# Nanobody substitutions against a flavin reductase family protein

A loop tyrosine, set just after a proline near the target's C-terminus, marked one side of the modelled binding site on this flavin reductase family protein. The binder was a nanobody, and both chains are numbered sequentially rather than by an antibody scheme. All structures and changes in binding described here were computed, not measured.

Target sequence: MKKKDEVSAFSYLDETIQRLSEPGLLLVSGNMKRANVMTIGWGLLGIFWSKPFFVVAVRPSRYTHKFIEKTRDFTVNVPGRGMEETVAYCGTVSGRDRDKFEERGLTMLPSRRVSSPIIEECIINYECRVAYKTIVNIEELSSSILSLCYPYGDYHTLYFGEILTVHADEKLK

Starting nanobody: QVQLVESGGGLVQAGGSLRLSCAASGSISDFETSGWYRQAPGKQRELVAAISKSGTIKYADSVKGRFTLSRDNAKNTVYLQMNSLKPEDTAVYYCNVASYRIYWGQGTQVTVSS

Initially, nanobody Thr33 (CDR1) and Ser52 (CDR2) rested on that tyrosine, Tyr152. In CDR3, Tyr100 lay against target Thr39, Ile40, Ala88 and Gly91, and Arg101 formed a salt bridge with target Glu22. Framework Tyr37 and Trp104 met target Leu148. Each mutant was compared with the parent sequence, meaning the best design up to that point.

## S52L and R101D

Predicted affinity fell sharply with S52L and R101D, and the mutant could not be placed reliably. Leucine added bulk beside target Tyr152, while aspartate replaced the partner of target Glu22 with a like charge. Either could have been responsible.

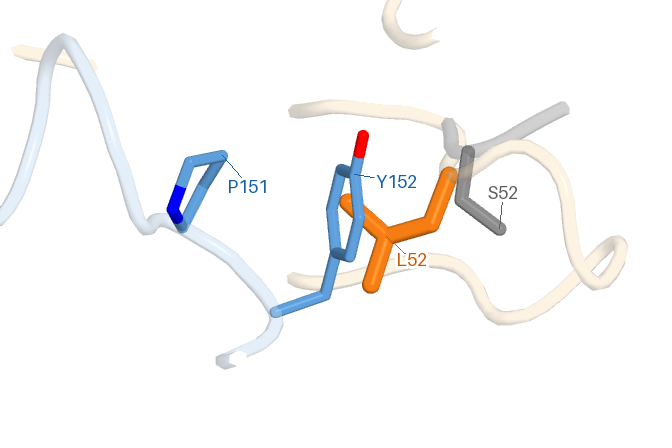
S52L near target Pro151 and Tyr152, overlaid on the parent's pose, with the old side chain gray, the new one orange and target residues blue. In every panel, a dashed line is a polar contact in that particular model; the text goes by what most predictions agree on, which may be fewer bonds.

## K58Y and R101Y

K58Y with R101Y also brought a large decrease in predicted affinity, leaving no dependable pose. Lys58 in CDR2 had only grazed target Pro151, so losing the charge that paired with target Glu22 seemed the likelier cause.

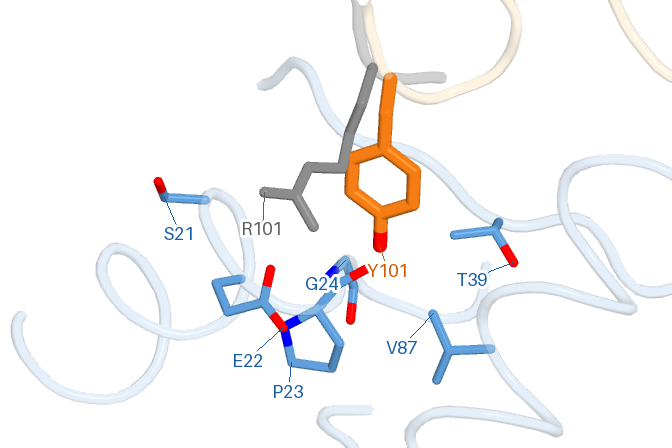
R101Y overlaid on the parent's pose, near target Ser21, Glu22 and Pro23.

## T33V, Y100L and R101L

With T33V, Y100L and R101L, predicted affinity dropped steeply and the binding mode became uncertain. Valine kept threonine's size beside target Tyr152, but the leucines removed both an aromatic ring and a positive charge from CDR3.

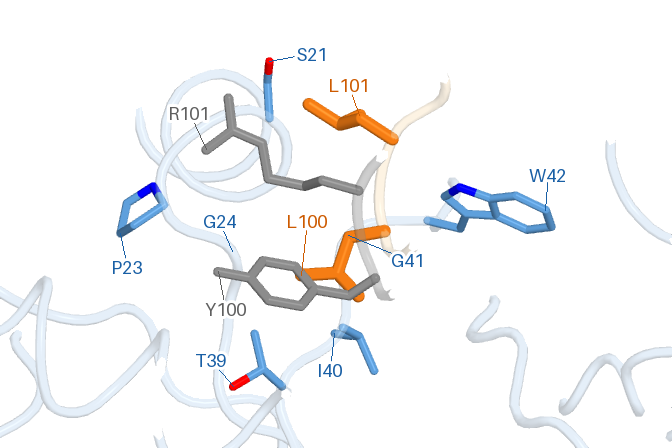
Y100L and R101L with target Ser21, Pro23 and Thr39 to Trp42.

## N96H and R101G

N96H and R101G decreased predicted affinity, again without a trustworthy pose. Asn96, at the base of CDR3, had scarcely reached target Leu148. Glycine could not pair with target Glu22 and may have loosened the loop. The starting design remained the parent sequence.

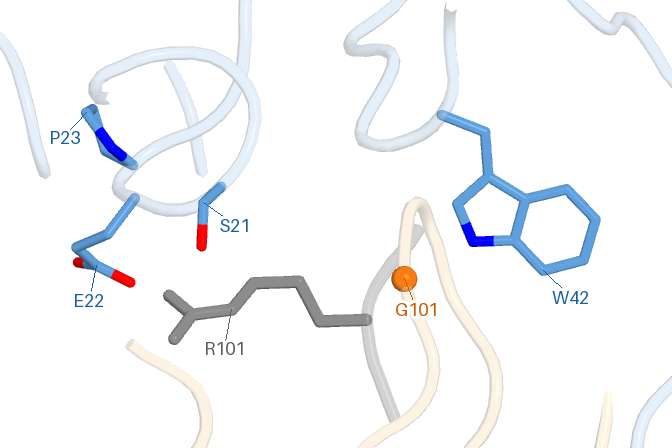
R101G beside target Ser21, Glu22, Pro23 and Trp42.

## D30G and A98M

Predicted affinity rose with D30G and A98M, and both were carried forward. Position 30 in CDR1 still only brushed target Thr92. In CDR3, Ala98 had made no lasting contact, whereas the longer, nonpolar methionine reached target Cys149, plausibly filling unused space. Nanobody Thr33 gained contact with target Pro151, while Lys53 lost its hydrogen bond to the target Thr92 backbone.

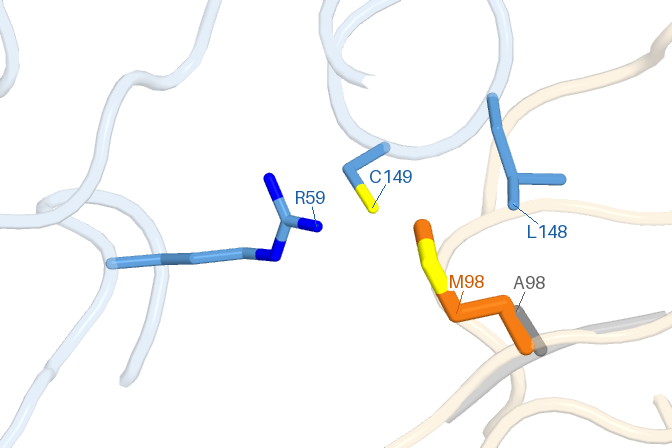
A98M with target Arg59, Leu148 and Cys149.

## G30L and T33I

G30L and T33I left predicted affinity about level and were not kept. Leu30 found no stable partner, and Ile33 held target Tyr152 but lost Pro151. Nanobody Tyr100 gained a backbone hydrogen bond with target Gly41, and Arg101 met target Ser21, without evident net benefit.

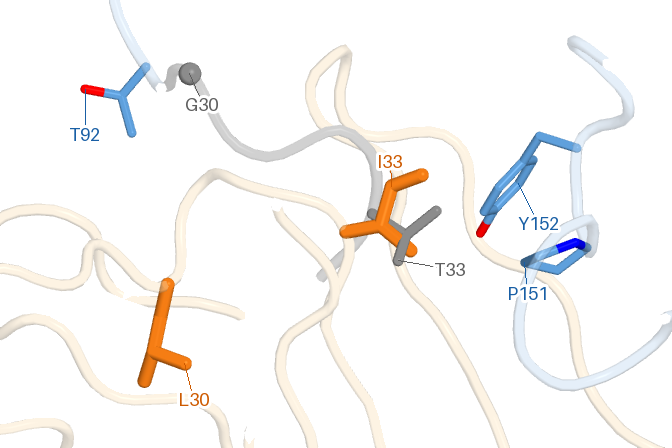
T33I and G30L with target Thr92, Pro151 and Tyr152.

## G30N, A50W and S99L

Combining G30N, A50W and S99L lowered predicted affinity. Asn30 and Leu99 settled against target Thr92, and Trp50 covered target Pro151 and Tyr152. However, the backbone hydrogen bonds linking nanobody positions 50 to 52 with Tyr152 disappeared, suggesting that the large indole disturbed the fit of CDR2.

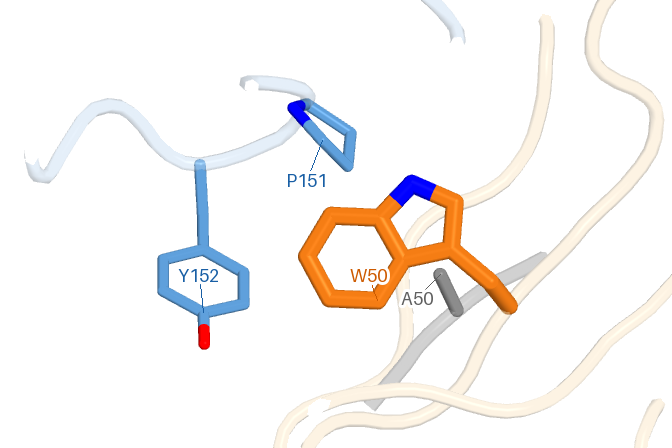
A50W beside target Pro151 and Tyr152.

## F31V and Y100G

A large fall in predicted affinity followed F31V and Y100G, and no pose was convincing. Phe31 in CDR1 had lacked a regular partner. Tyr100 had spanned target Thr39 to Gly41, Ala88 and Gly91, so removing its side chain probably mattered more.

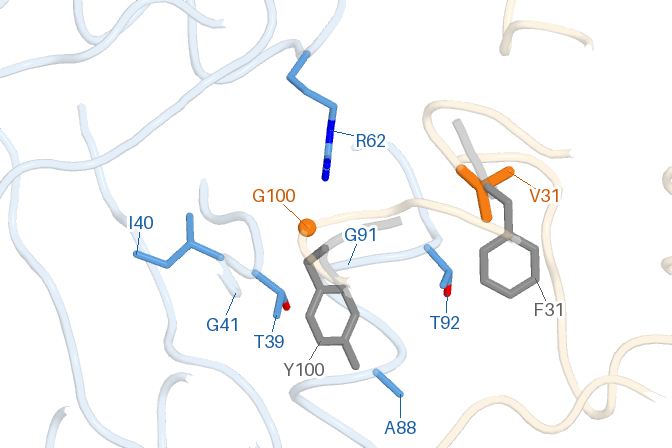
Y100G and F31V with target Thr39 to Gly41, Ala88, Gly91 and Thr92.

## S52N and T56V

S52N and T56V increased predicted affinity, giving a new parent sequence. Like serine, Asn52 lay against target Tyr152 with a backbone hydrogen bond. Val56, also in CDR2, retained threonine's packing and added a backbone hydrogen bond to the same tyrosine. A snugger fit there may have outweighed nanobody Thr33 and Lys58 slipping off target Pro151.

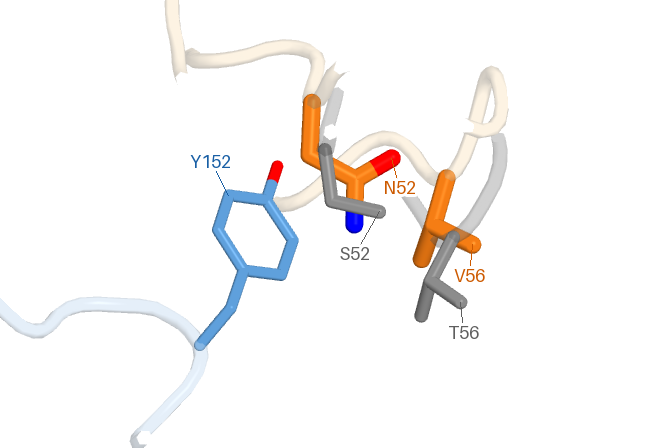
S52N and T56V around target Tyr152.

## N52V and Y100L

Predicted affinity decreased greatly with N52V and Y100L. Val52 lost the hydrogen bond to target Tyr152, and nanobody Val56 let go of that residue. Leu100 kept target Thr39 to Gly41 and gained a backbone hydrogen bond to Trp42, but no longer covered Ala88 or Gly91. New salt bridges from nanobody Glu32 to target Arg59 and Arg62 did not compensate, and Lys53 came close to the like-charged Arg62.

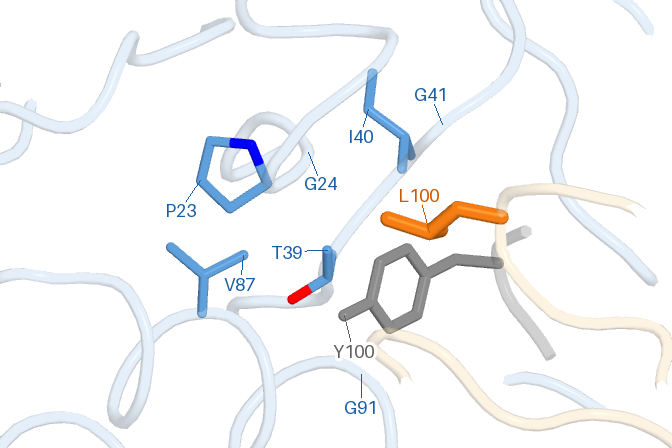
Y100L with target Thr39 to Gly41, Val87 and Gly91.

## S29A and V56I

Little changed in predicted affinity with S29A and V56I, so the parent sequence stood. Position 29 in CDR1 stayed free of steady contact, although nearby Phe31 met target Thr92. Ile56 reproduced valine's interactions with target Tyr152, suggesting room for an extra carbon but little use for it.

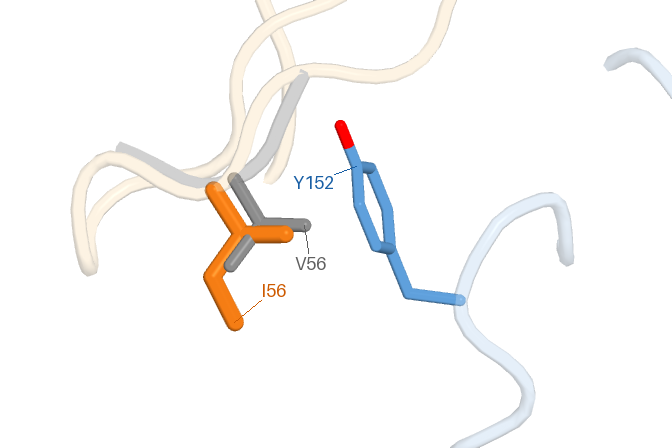
V56I beside target Tyr152.

## N52K, N96R and Y100D

The N52K, N96R and Y100D mutant showed a steep fall in predicted affinity. Arg96 hydrogen-bonded to the target Leu148 backbone, and Asp100 gained hydrogen bonds to target Thr39 and Gly91 plus a salt bridge with Arg62. Yet Asp100 abandoned target Ile40, Gly41 and Ala88, Lys52 lost its hydrogen bond to target Tyr152, and Val56 disengaged. The polar gains apparently could not replace what was lost.

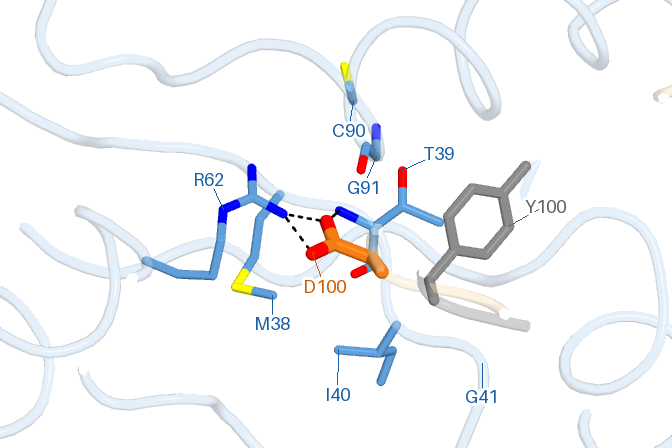
Y100D with target Thr39, Ile40, Arg62 and Gly91.

## N52H and V56Y

Predicted affinity fell with N52H and V56Y. Both rings preserved the packing and backbone hydrogen bonds to target Tyr152, and the only loss was between nanobody Tyr100 and target Gly41. The contacts did not clearly explain the decrease.

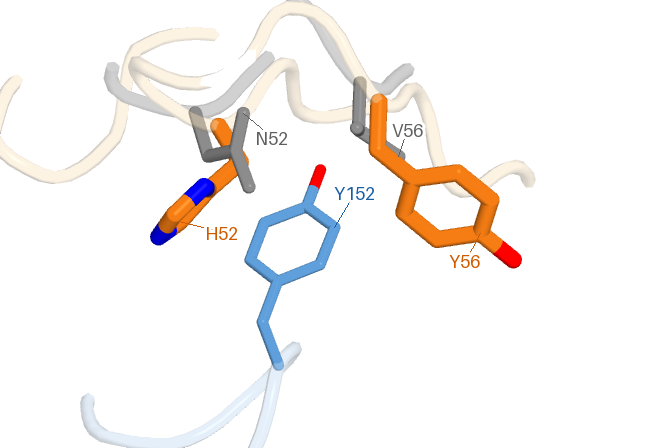
N52H and V56Y around target Tyr152.

## I51V, N52S and M98L

I51V, N52S and M98L together reduced predicted affinity. Val51 gained a backbone hydrogen bond to target Tyr152 as Ser52 lost one, and Leu98 still touched target Cys149. CDR1 even picked up contacts with target Arg59, Thr92 and Pro151, leaving the cause unclear.

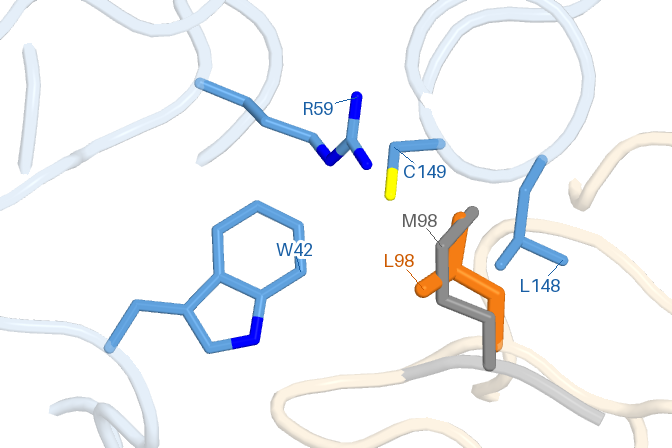
M98L with target Trp42, Arg59, Leu148 and Cys149.

## F31Y, T33V and I57L

An increase in predicted affinity came with F31Y, T33V and I57L, and all were retained. Tyr31 reached target Thr92, Val33 offered target Tyr152 a wholly nonpolar surface, and Leu57 in CDR2 remained marginal. Nanobody Met98 extended to target Pro151, and Glu32 moved away from the like charge of target Asp154, though Tyr100 lost target Gly41. No single substitution could be credited.

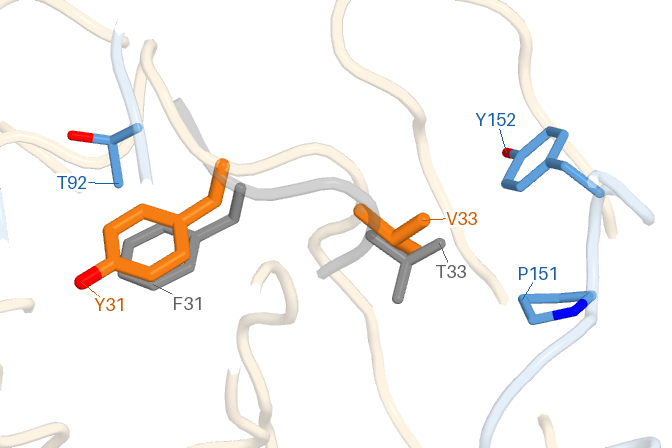
T33V and F31Y with target Thr92, Pro151 and Tyr152.

## Y31W and A50V

Predicted affinity held roughly steady with Y31W and A50V, which were set aside. Trp31 only skimmed target Thr92. Val50 kept alanine's packing and backbone hydrogen bond with target Tyr152, although neighbouring Ile51 lost its own. Modest extra bulk seemed tolerable here.

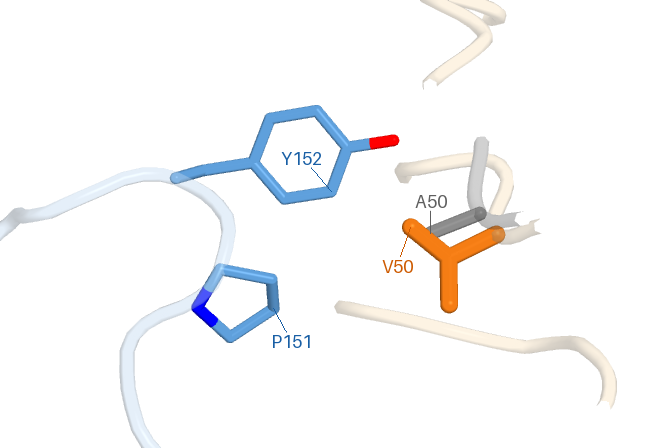
A50V beside target Pro151 and Tyr152.

## E32D, S34L and S99N

E32D, S34L and S99N raised predicted affinity, and this mutant became the parent sequence. In CDR1, Glu32 had lacked a steady partner, whereas the shorter Asp32 formed a salt bridge with target Arg62, a plausible source of the gain. Leu34 made no lasting contact, Asn99 only grazed target Arg62, Gly91 and Thr92, and Tyr31 lost its packing on Thr92.

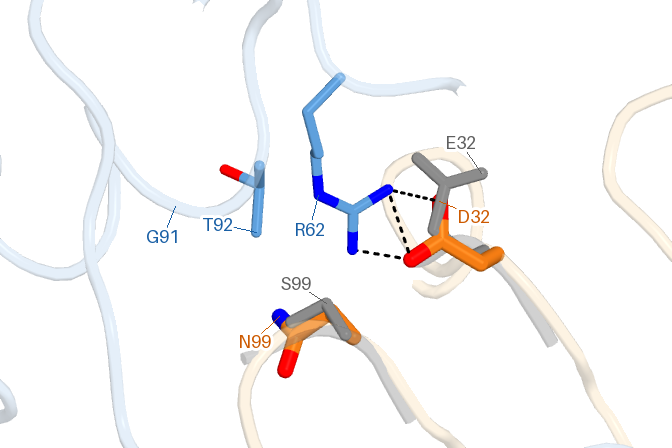
S99N and E32D with target Arg62, Gly91 and Thr92.

## L57S, M98L and I102V

With L57S, M98L and I102V, predicted affinity declined. Ser57 stayed peripheral and Val102 in CDR3 settled on target Leu148. Leu98 kept target Cys149 but lost Pro151, perhaps lacking methionine's reach. Nanobody Tyr37 also lost packing on target Ser147, and Asn52 its hydrogen bond to target Tyr152.

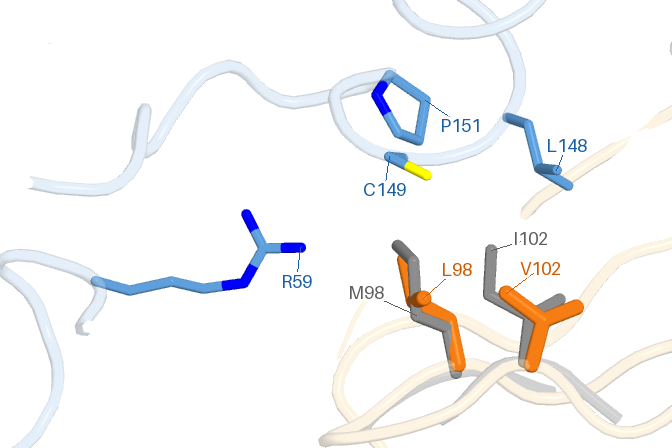
M98L and I102V with target Arg59, Leu148, Cys149 and Pro151.

## The resulting design and its site

The best design carried D30G, F31Y, E32D, T33V, S34L, S52N, T56V, I57L, A98M and S99N. Its predicted affinity was far higher than the start's, and its interface was modelled with confidence.

Final nanobody: QVQLVESGGGLVQAGGSLRLSCAASGSISGYDVLGWYRQAPGKQRELVAAINKSGVLKYADSVKGRFTLSRDNAKNTVYLQMNSLKPEDTAVYYCNVMNYRIYWGQGTQVTVSS

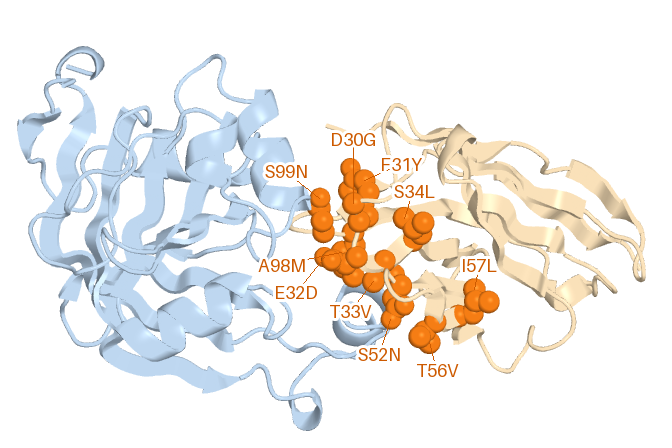
The final complex, with the target pale blue, the nanobody pale orange and side chains that differ from the start as orange spheres.

Because substitutions always came in groups, preferences at single positions remain inferences. Around target Tyr152, the predictions favored compact nanobody side chains that preserved CDR2's backbone hydrogen bonds: alanine or valine at 50, asparagine at 52, valine or isoleucine at 56, and valine at 33. In CDR3 they favored methionine at 98 against target Cys149 and Pro151, tyrosine at 100 over target Thr39, Ile40 and Gly91, and arginine at 101 opposite target Glu22. Aspartate at 32 suited target Arg62, while framework Tyr37 and Trp104, never varied, covered target Leu148.

The predictions argued against replacing nanobody Tyr100 or Arg101, since every such mutant fared worse, usually by a wide margin. Leucine at 98, large rings at 50 or 56, and leucine, valine, lysine or histidine at 52 also appeared only in mutants with lower predicted affinity.